User: How can a small protein grip a site that mixes greasy side chains, exposed strand backbone and scattered charges? The target is phenylethanolamine N-methyltransferase from Sinocyclocheilus anshuiensis, and the binder is a 76-residue minibinder.

Target sequence: ISSAWAEKATRLRSVVSDVLPVDVHQSFPLSPEFLPPSGADCLVSSFCLESVSHDLLSFNHALGHISSLLKKGGYLLLIGALGESFYMGAPGLYIPVVPLDESQVCASLKASGYELLQLCIYHLPPDMKVGVDDVTAVFFAKAKKV

Starting binder: MEETAAELAIELIDEIEDAKETGDPEEIAELIKVFEDIVGDVSPSVEVLIEFKDEDDDDSVLVIINPKNFFMRRFS

The predicted pose of the binder on its target:
Amino acid sequence: ISSAWAEKATRLRSVVSDVLPVDVHQSFPLSPEFLPPSGADCLVSSFCLESVSHDLLSFNHALGHISSLLKKGGYLLLIGALGESFYMGAPGLYIPVVPLDESQVCASLKASGYELLQLCIYHLPPDMKVGVDDVTAVFFAKAKKV
Amino acid sequence: MEETAAELAIELIDEIEDAKETGDPEEIAELIKVFEDIVGDVSPSVEVLIEFKDEDDDDSVLVIINPKNFFMRRFS
Repeated sequence: ISSAWAEKATRLRSVVSDVLPVDVHQSFPLSPEFLPPSGADCLVSSFCLESVSHDLLSFNHALGHISSLLKKGGYLLLIGALGESFYMGAPGLYIPVVPLDESQVCASLKASGYELLQLCIYHLPPDMKVGVDDVTAVFFAKAKKV
Repeated sequence: MEETAAELAIELIDEIEDAKETGDPEEIAELIKVFEDIVGDVSPSVEVLIEFKDEDDDDSVLVIINPKNFFMRRFS
């Protein structure tokens, strides 16, 4: 048993208050009753916005929508795919999505009111190209809402 | 001493950043897999939000994922 992962999973499960479906294309995707008055302290978005957005405008709107949930001075960790033009959502079902590059991610964060603190890019090795998407890299952005 | 939702989120951010600095994408995938395990089979057709909120309602961390994204399963 991996004790490090079991401990982390136990800690995270002990603080879960809700698991909810959301639509990031709605302008305030979470009812105010779930938030502190000033907003959340931290927002993590993992492989979400680019996977549900067909162009850069839609991506930027979704980023703005979820950003409304984060308090001023709060932290965003945005994790996503670069260069992804599609992914397979189910066998035989291919979903077209916006292929982002690094400069677009930086510009989108700045336009949404963030100070970019760190941006890391992990380029996928060739053996990870398995036909379920065309992702070329993963980005990890830490940003502060100003 | 109880760990707040904000303290947990900062720890998770630090773990992801440390894994990226070491070049170990498997640790990043394991952290994201914890989020996927919490979601379970809520709905394959929508984005899902996990809320971490402490007892005082003062702090909260939100995690938003798309459970139909197969990318991170390459690491598991």

Expert: It must cover the hydrophobic surface while giving buried polar groups hydrogen-bond partners. All structures and binding outcomes here are computed, not measured. Each mutant is built on the best design so far and compared with it.

User: Binder Ile13, in helix 1, touches target Cys42 and Leu77; loop residue Asn69 hydrogen-bonds to target Phe47's backbone. Is I13F+N69H beneficial, detrimental or neutral?

Expert: Beneficial, by prediction, so both mutations carry forward. Phe13 spreads across target Leu77, Ile79, Phe140, Ala141 and Lys142. His69 meets target Ser51, Tyr87 and Asp133 and hydrogen-bonds to Glu84. Each ring seems suited to its surroundings, one largely greasy and one polar, though their contributions cannot be separated.

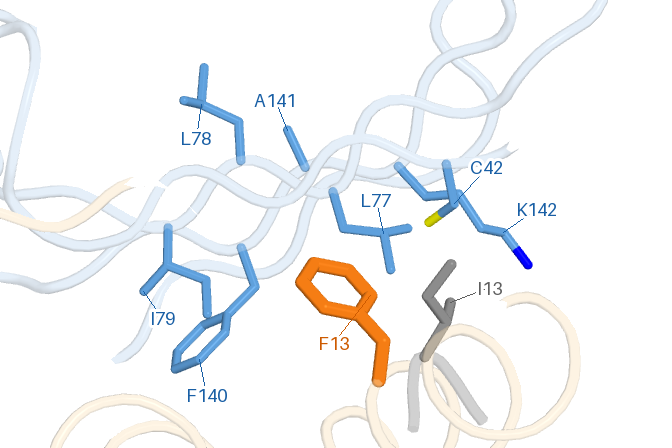
I13F near target Leu77, Ile79 and Phe140, with the old side chain gray, the new orange and target residues blue. Here and below, any dashes link polar atoms that lie close in one sampled model; the discussion ignores those that don't recur across predictions.

User: Binder loop residue Asp24 grazes target Tyr122, and Phe35 in helix 2 rests on target Val44. Should D24V+F35N be avoided?

Expert: Yes, predicted binding drops. Val24 reaches target Met128, but Asn35 finds no lasting partner. A small amide probably cannot replace the ring's hydrophobic cover.

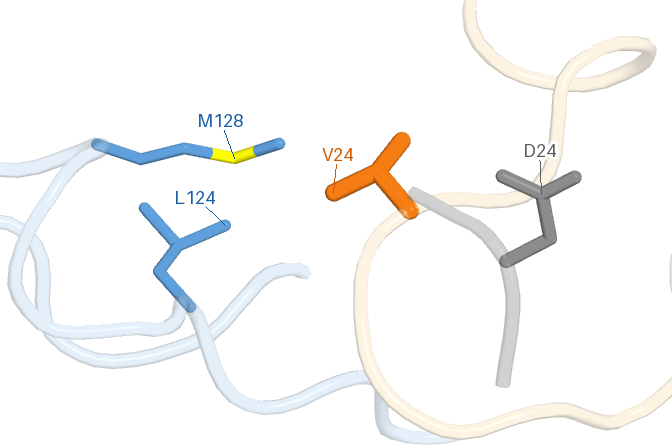
D24V near target Leu124 and Met128, with the old binder overlaid on the new pose.

User: Binder Leu8 in helix 1 touches target Lys8, Arg11 and Leu12; Leu62 in strand 2 touches target Leu30, Ala40 and Leu69. Is L8H+L62Q likely to reinforce the interaction?

Expert: No, it is predicted to undermine it. His8 retains only target Arg11. Gln62 keeps its backbone hydrogen bonds and target Ala40 but loses both leucines. Polar groups apparently suit these greasy spots poorly.

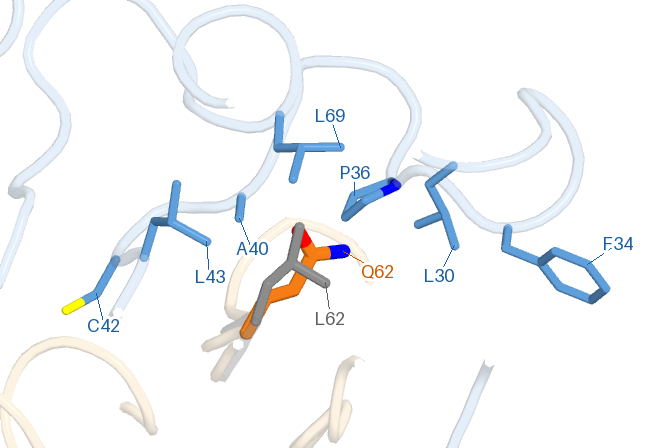
L62Q among target Leu30, Ala40 and Leu69.

User: Binder Glu27 in helix 2 brushes target Ile1, Leu49 in strand 1 touches target Val22 and Leu30, and Phe71 in helix 3 touches target Phe47, Leu124, Met128 and Val138. How does E27M+L49A+F71L stack up?

Expert: Behind the best design so far in predicted binding. Met27 settles against target Ile1 and Trp5, but Ala49 loses Leu30 and Leu71 keeps only Phe47. The smaller side chains likely leave gaps.

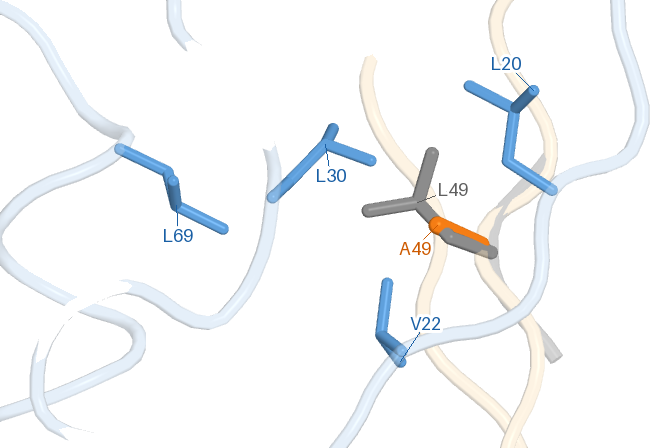
L49A near target Val22 and Leu30.

User: Binder Glu47 in strand 1 lies against target Val22, Val24, Cys48 and Val52; Ile65 in strand 2 skims target Ser46 and Cys48. Is E47S+I65W an improvement?

Expert: No, it is a large predicted step backward. Ser47 holds only target Val22, backbone hydrogen bond included, while Trp65 leans on Ser46. Serine may be too short, tryptophan too bulky, or both.

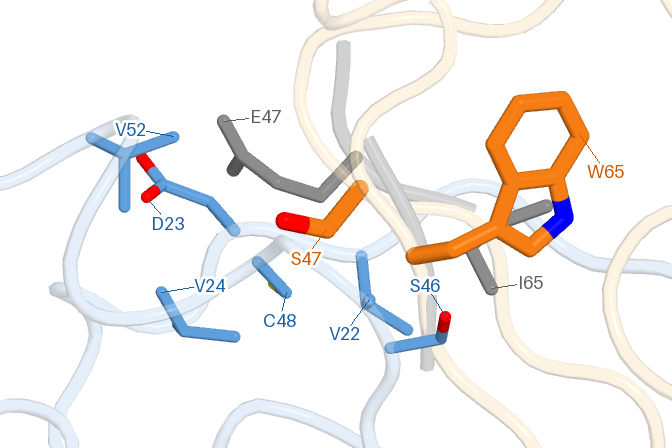
E47S+I65W near target Val22, Ser46, Cys48 and Val52.

User: Binder loop residue Glu3 forms a salt bridge with target Arg11, and Leu12 in helix 1 touches target Trp5, Lys8 and Ala9. Does E3K+L12I keep, gain or lose binding?

Expert: It is expected to keep it, and is not adopted. Lys3 gives up the bridge and Ile12 loses target Ala9, while binder Glu15 gains a bridge to target Lys8. The original pairing seems dispensable, or is compensated.

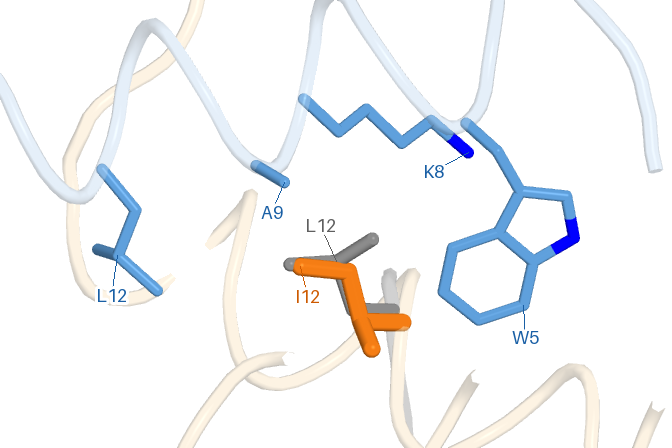
L12I near target Trp5, Lys8 and Ala9.

User: Binder Glu17 in helix 1 hydrogen-bonds to target Gln118 and touches Cys120; Asp37 in helix 2 hardly reaches target Arg13. Which label fits E17R+D37E: beneficial, detrimental or neutral?

Expert: Neutral in the predictions, so neither is kept. Arg17 preserves both partners but sits near positive target Lys142, while the longer Glu37 forms a salt bridge with Arg13. Repulsion and attraction may cancel.

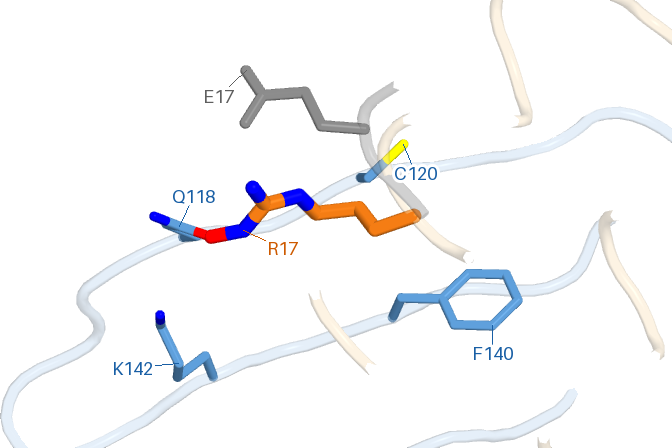
E17R near target Gln118, Cys120 and Lys142.

User: Binder Ala9 in helix 1 grazes target Leu12, Cys42 and Leu77; Glu30 in helix 2 touches target Ile1 and Trp5. Should A9Y+E30Y be avoided?

Expert: Not necessarily; predicted binding is about the same, and the best design so far stands. Tyr9 contacts target Leu12 and Val44. Tyr30 keeps target Ile1 and hydrogen-bonds to Ser2's backbone but loses Trp5. The rings appear to trade contacts without net benefit.

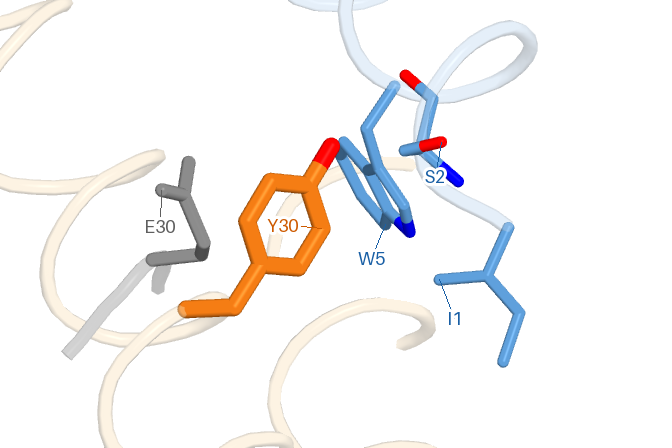
E30Y near target Ile1, Ser2 and Trp5.

User: Binder Ile10 in helix 1 rests on target Tyr75, and Phe75 in helix 3 on target Met128. Would I10R+F75L reinforce the interaction?

Expert: No, the prediction is weaker. Leu75 still touches target Met128, but Arg10 makes no stable contact. Losing the hydrophobic contact with target Tyr75 is a plausible cause.

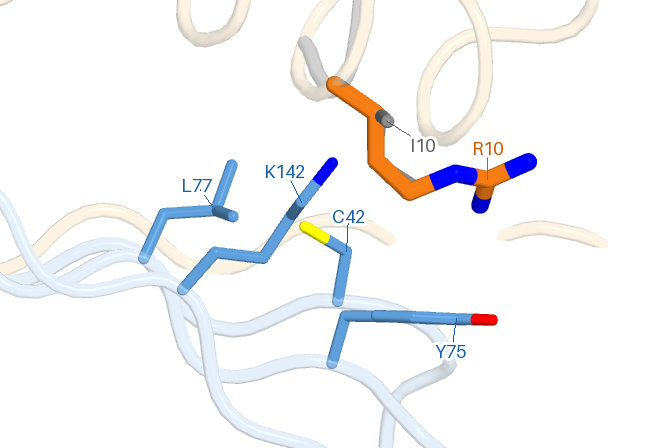
I10R near target Tyr75, Leu77 and Lys142.

User: Binder Glu11 in helix 1 forms a salt bridge with target Lys8, Glu36 in helix 2 brushes target Phe47, and Leu62 touches target Leu30, Ala40 and Leu69. Where does E11F+E36D+L62V stand?

Expert: Far behind in predicted binding. Phe11 touches the lysine without pairing charges, and Asp36 only skims target Ser46. Val62 keeps its backbone bonds but exchanges its side-chain partners for target Leu43. As with glutamine there, backbone pairing may not suffice without leucine's hydrophobic reach.

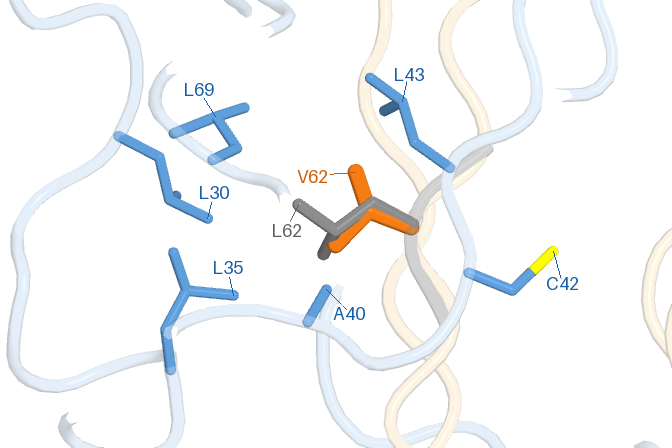
L62V among target Leu30, Leu43 and Leu69.

User: Binder Glu11 pairs with target Lys8, and Phe71 touches target Phe47, Leu124, Met128 and Val138. Does E11I+F71L improve matters?

Expert: No, it is a predicted setback. Ile11 touches the lysine but cannot form the bridge, and Leu71 again keeps only target Phe47. Both losses echo earlier weaker mutants, though neither is isolated.

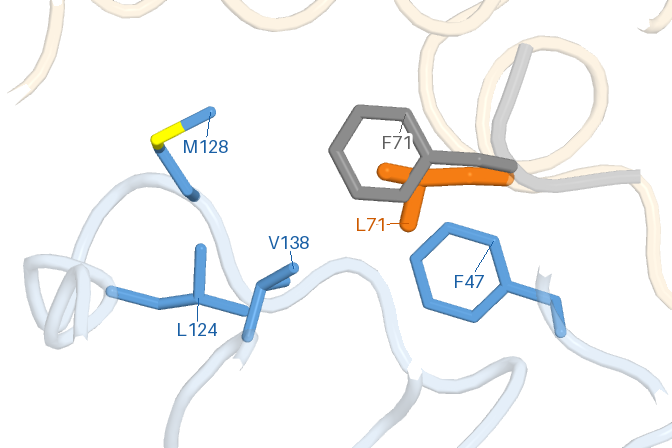
F71L near target Phe47, Leu124, Met128 and Val138.

User: Binder Glu47 lies on target Val22, Val24, Cys48 and Val52, near negative Asp23. Binder Phe52 in strand 1 covers target Leu12, Val15 and Val16, and Ile65 skims target Ser46 and Cys48. Does E47Q+F52M+I65L keep, gain or lose binding?

Expert: It is expected to keep it, and is set aside. Gln47 removes the like-charge pairing, hydrogen-bonds to target Val24's backbone and, unlike serine, retains Cys48 and Val52. Met52 covers the same patch as phenylalanine, and Leu65 rests on target Ser46. Similar sizes probably preserve the fit.

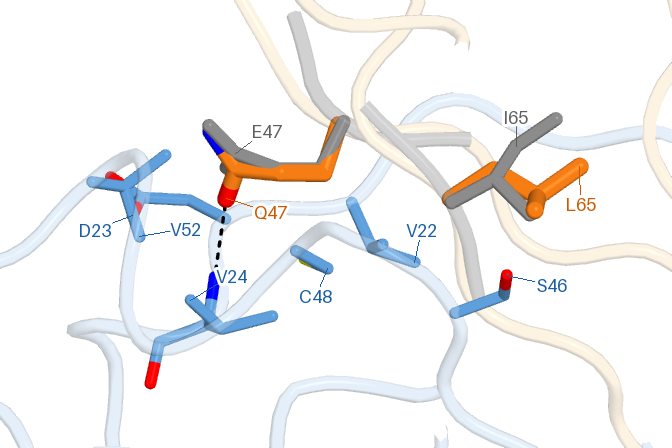
E47Q+I65L near target Asp23, Val24, Ser46 and Cys48.

User: Binder Glu30 touches target Ile1 and Trp5, and Leu49 touches target Val22 and Leu30. Binder Glu51 in strand 1 contacts target Phe34, close to negative Asp18. Is E30K+L49I+E51V beneficial, detrimental or neutral?

Expert: Predicted to be beneficial, and all three carry forward. Lys30 keeps the same partners, Ile49 adds target Leu20, and Val51 lies against Asp18 with backbone bonds intact. Charge relief and the strand preference of β-branched residues may both help.

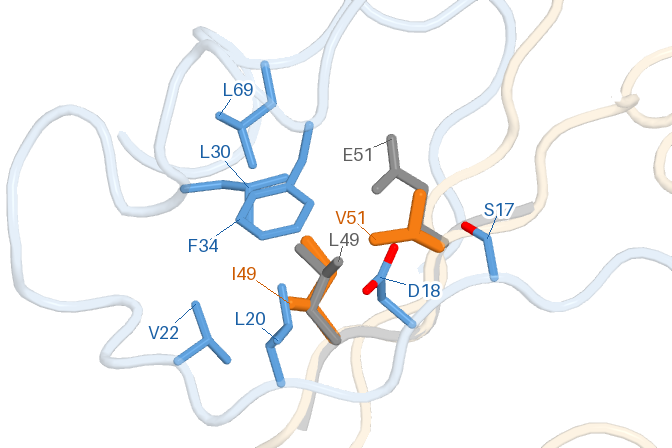
E51V+L49I near target Asp18, Leu20, Val22 and Leu30.

User: Binder Phe13 spans target Leu77, Ile79, Phe140, Ala141 and Lys142; Leu31 in helix 2 touches target Trp5. Should F13M+L31W be avoided?

Expert: Yes, predicted binding falls sharply. Met13 leaves that patch for target Val44, while Trp31 still meets Trp5. Losing the ring, or accommodating tryptophan, may displace helix 1.

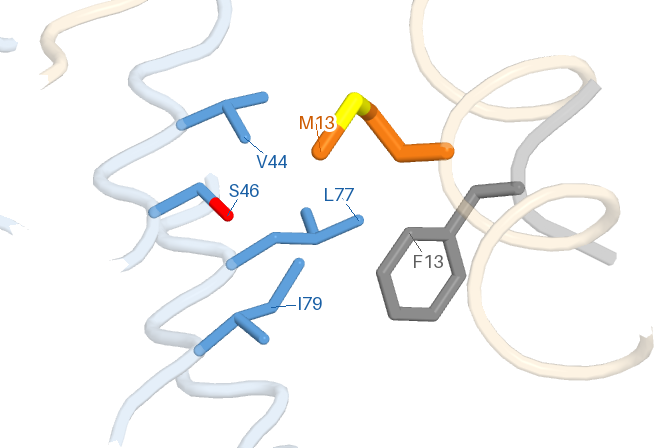
F13M near target Val44, Leu77 and Ile79, with the old binder overlaid on the new pose.

User: Binder Ile10 touches target Tyr75, and Phe52 covers target Leu12, Val15 and Val16. Is I10M+F52W likely to reinforce the interaction?

Expert: No, it is predicted to weaken it greatly. Met10 keeps target Tyr75 and adds Leu77, but Trp52 only grazes Val15, Val16 and Ser17. Tryptophan seems too large for a spot that accepts phenylalanine or methionine.

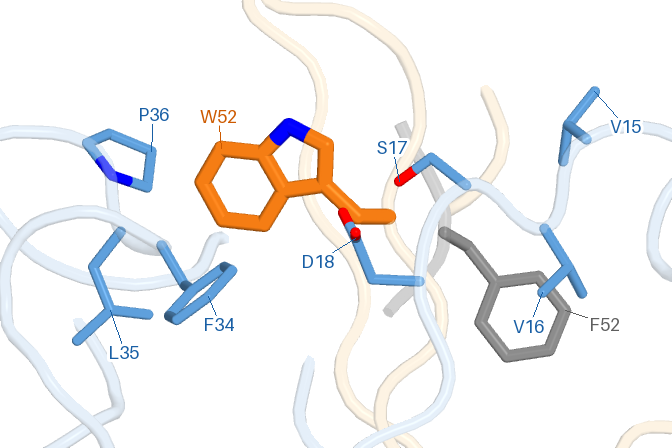
F52W near target Val15, Val16 and Ser17.

User: Binder Leu12 touches target Trp5, Lys8 and Ala9, Glu17 touches target Cys120, and Val51 lies against target Asp18. How does L12F+E17D+V51Y compare?

Expert: Behind, by prediction. Phe12 adds target Leu12, Asp17 trades Cys120 for a hydrogen bond to Gln118, and Tyr51 turns to Phe34, bonding to its backbone. These contacts do not explain the decline.

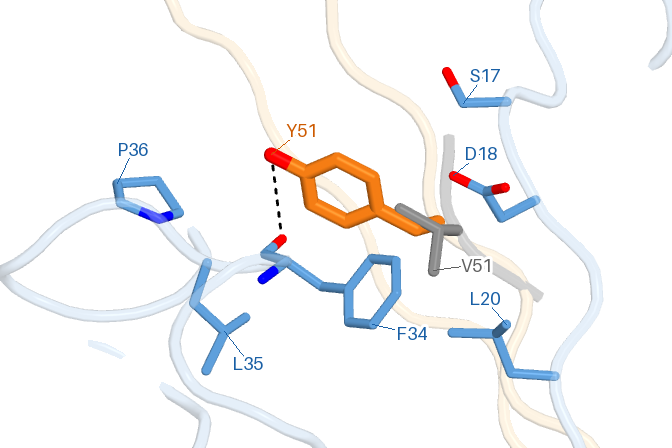
V51Y near target Ser17, Asp18 and Phe34.

User: Binder Val34 in helix 2 touches target Trp5 and Arg13; Glu47 pairs with target Val22's backbone and touches Cys48 and Val52. Is V34L+E47Q an improvement?

Expert: Yes, a predicted improvement, and both are kept. Leu34 exchanges target Trp5 for Ala9 and retains Arg13. Gln47 adds contact with target Val24 and a hydrogen bond to its backbone, which an amide can donate. Since E47Q also appeared in a neutral mutant, the gain may depend on Leu34 or the changed background.

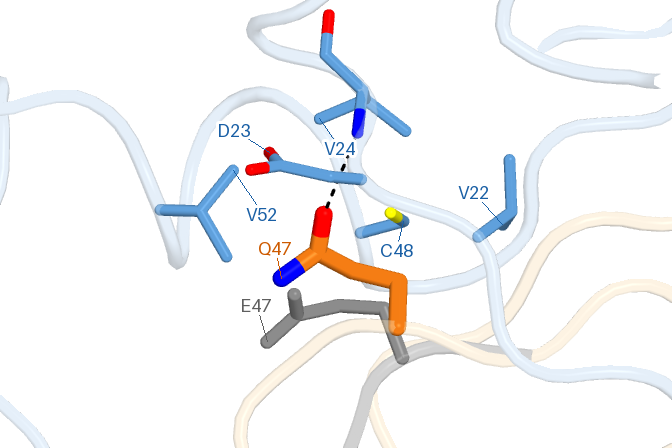
E47Q near target Val22, Asp23, Val24 and Val52.

User: Which design is best overall, and what does this target want?

Expert: The best carries I13F+E30K+V34L+E47Q+L49I+E51V+N69H and is predicted to bind far better than the start, with a confidently modelled interface.

Final binder: MEETAAELAIELFDEIEDAKETGDPEEIAKLIKLFEDIVGDVSPSVQVIIVFKDEDDDDSVLVIINPKHFFMRRFS

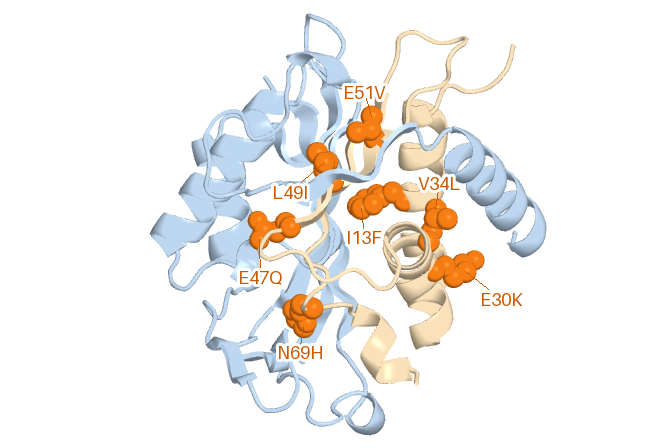
The final complex, with the target pale blue, the binder pale orange and side chains that differ from the start as orange spheres.

The predictions favor two binder strands pairing with the target's backbone, along Ser17 to Val22 and Asp41 to Ser46, supported by fitted hydrophobic side chains. On the binder, that means isoleucine at 49, valine at 51, phenylalanine or methionine at 52, and leucine at 62, reaching target Leu30 and Leu69.

Around these, they favor binder Phe13 on target Leu77, Ile79 and Phe140, Phe35 on target Val44, Phe71 on target Phe47, Leu124 and Val138, and leucines at 8 and 34 against the target's first helix. Polar binder residues fit where they have partners: Glu11 with target Lys8, Gln47 with target Val24's backbone and His69 with target Glu84.

They disfavor polar replacements at binder positions 8, 10, 35 and 62, smaller side chains at 47, 49, 62 and 71, and tryptophan at 31, 52 or 65. Because every mutant combines mutations, each single-position preference remains an inference.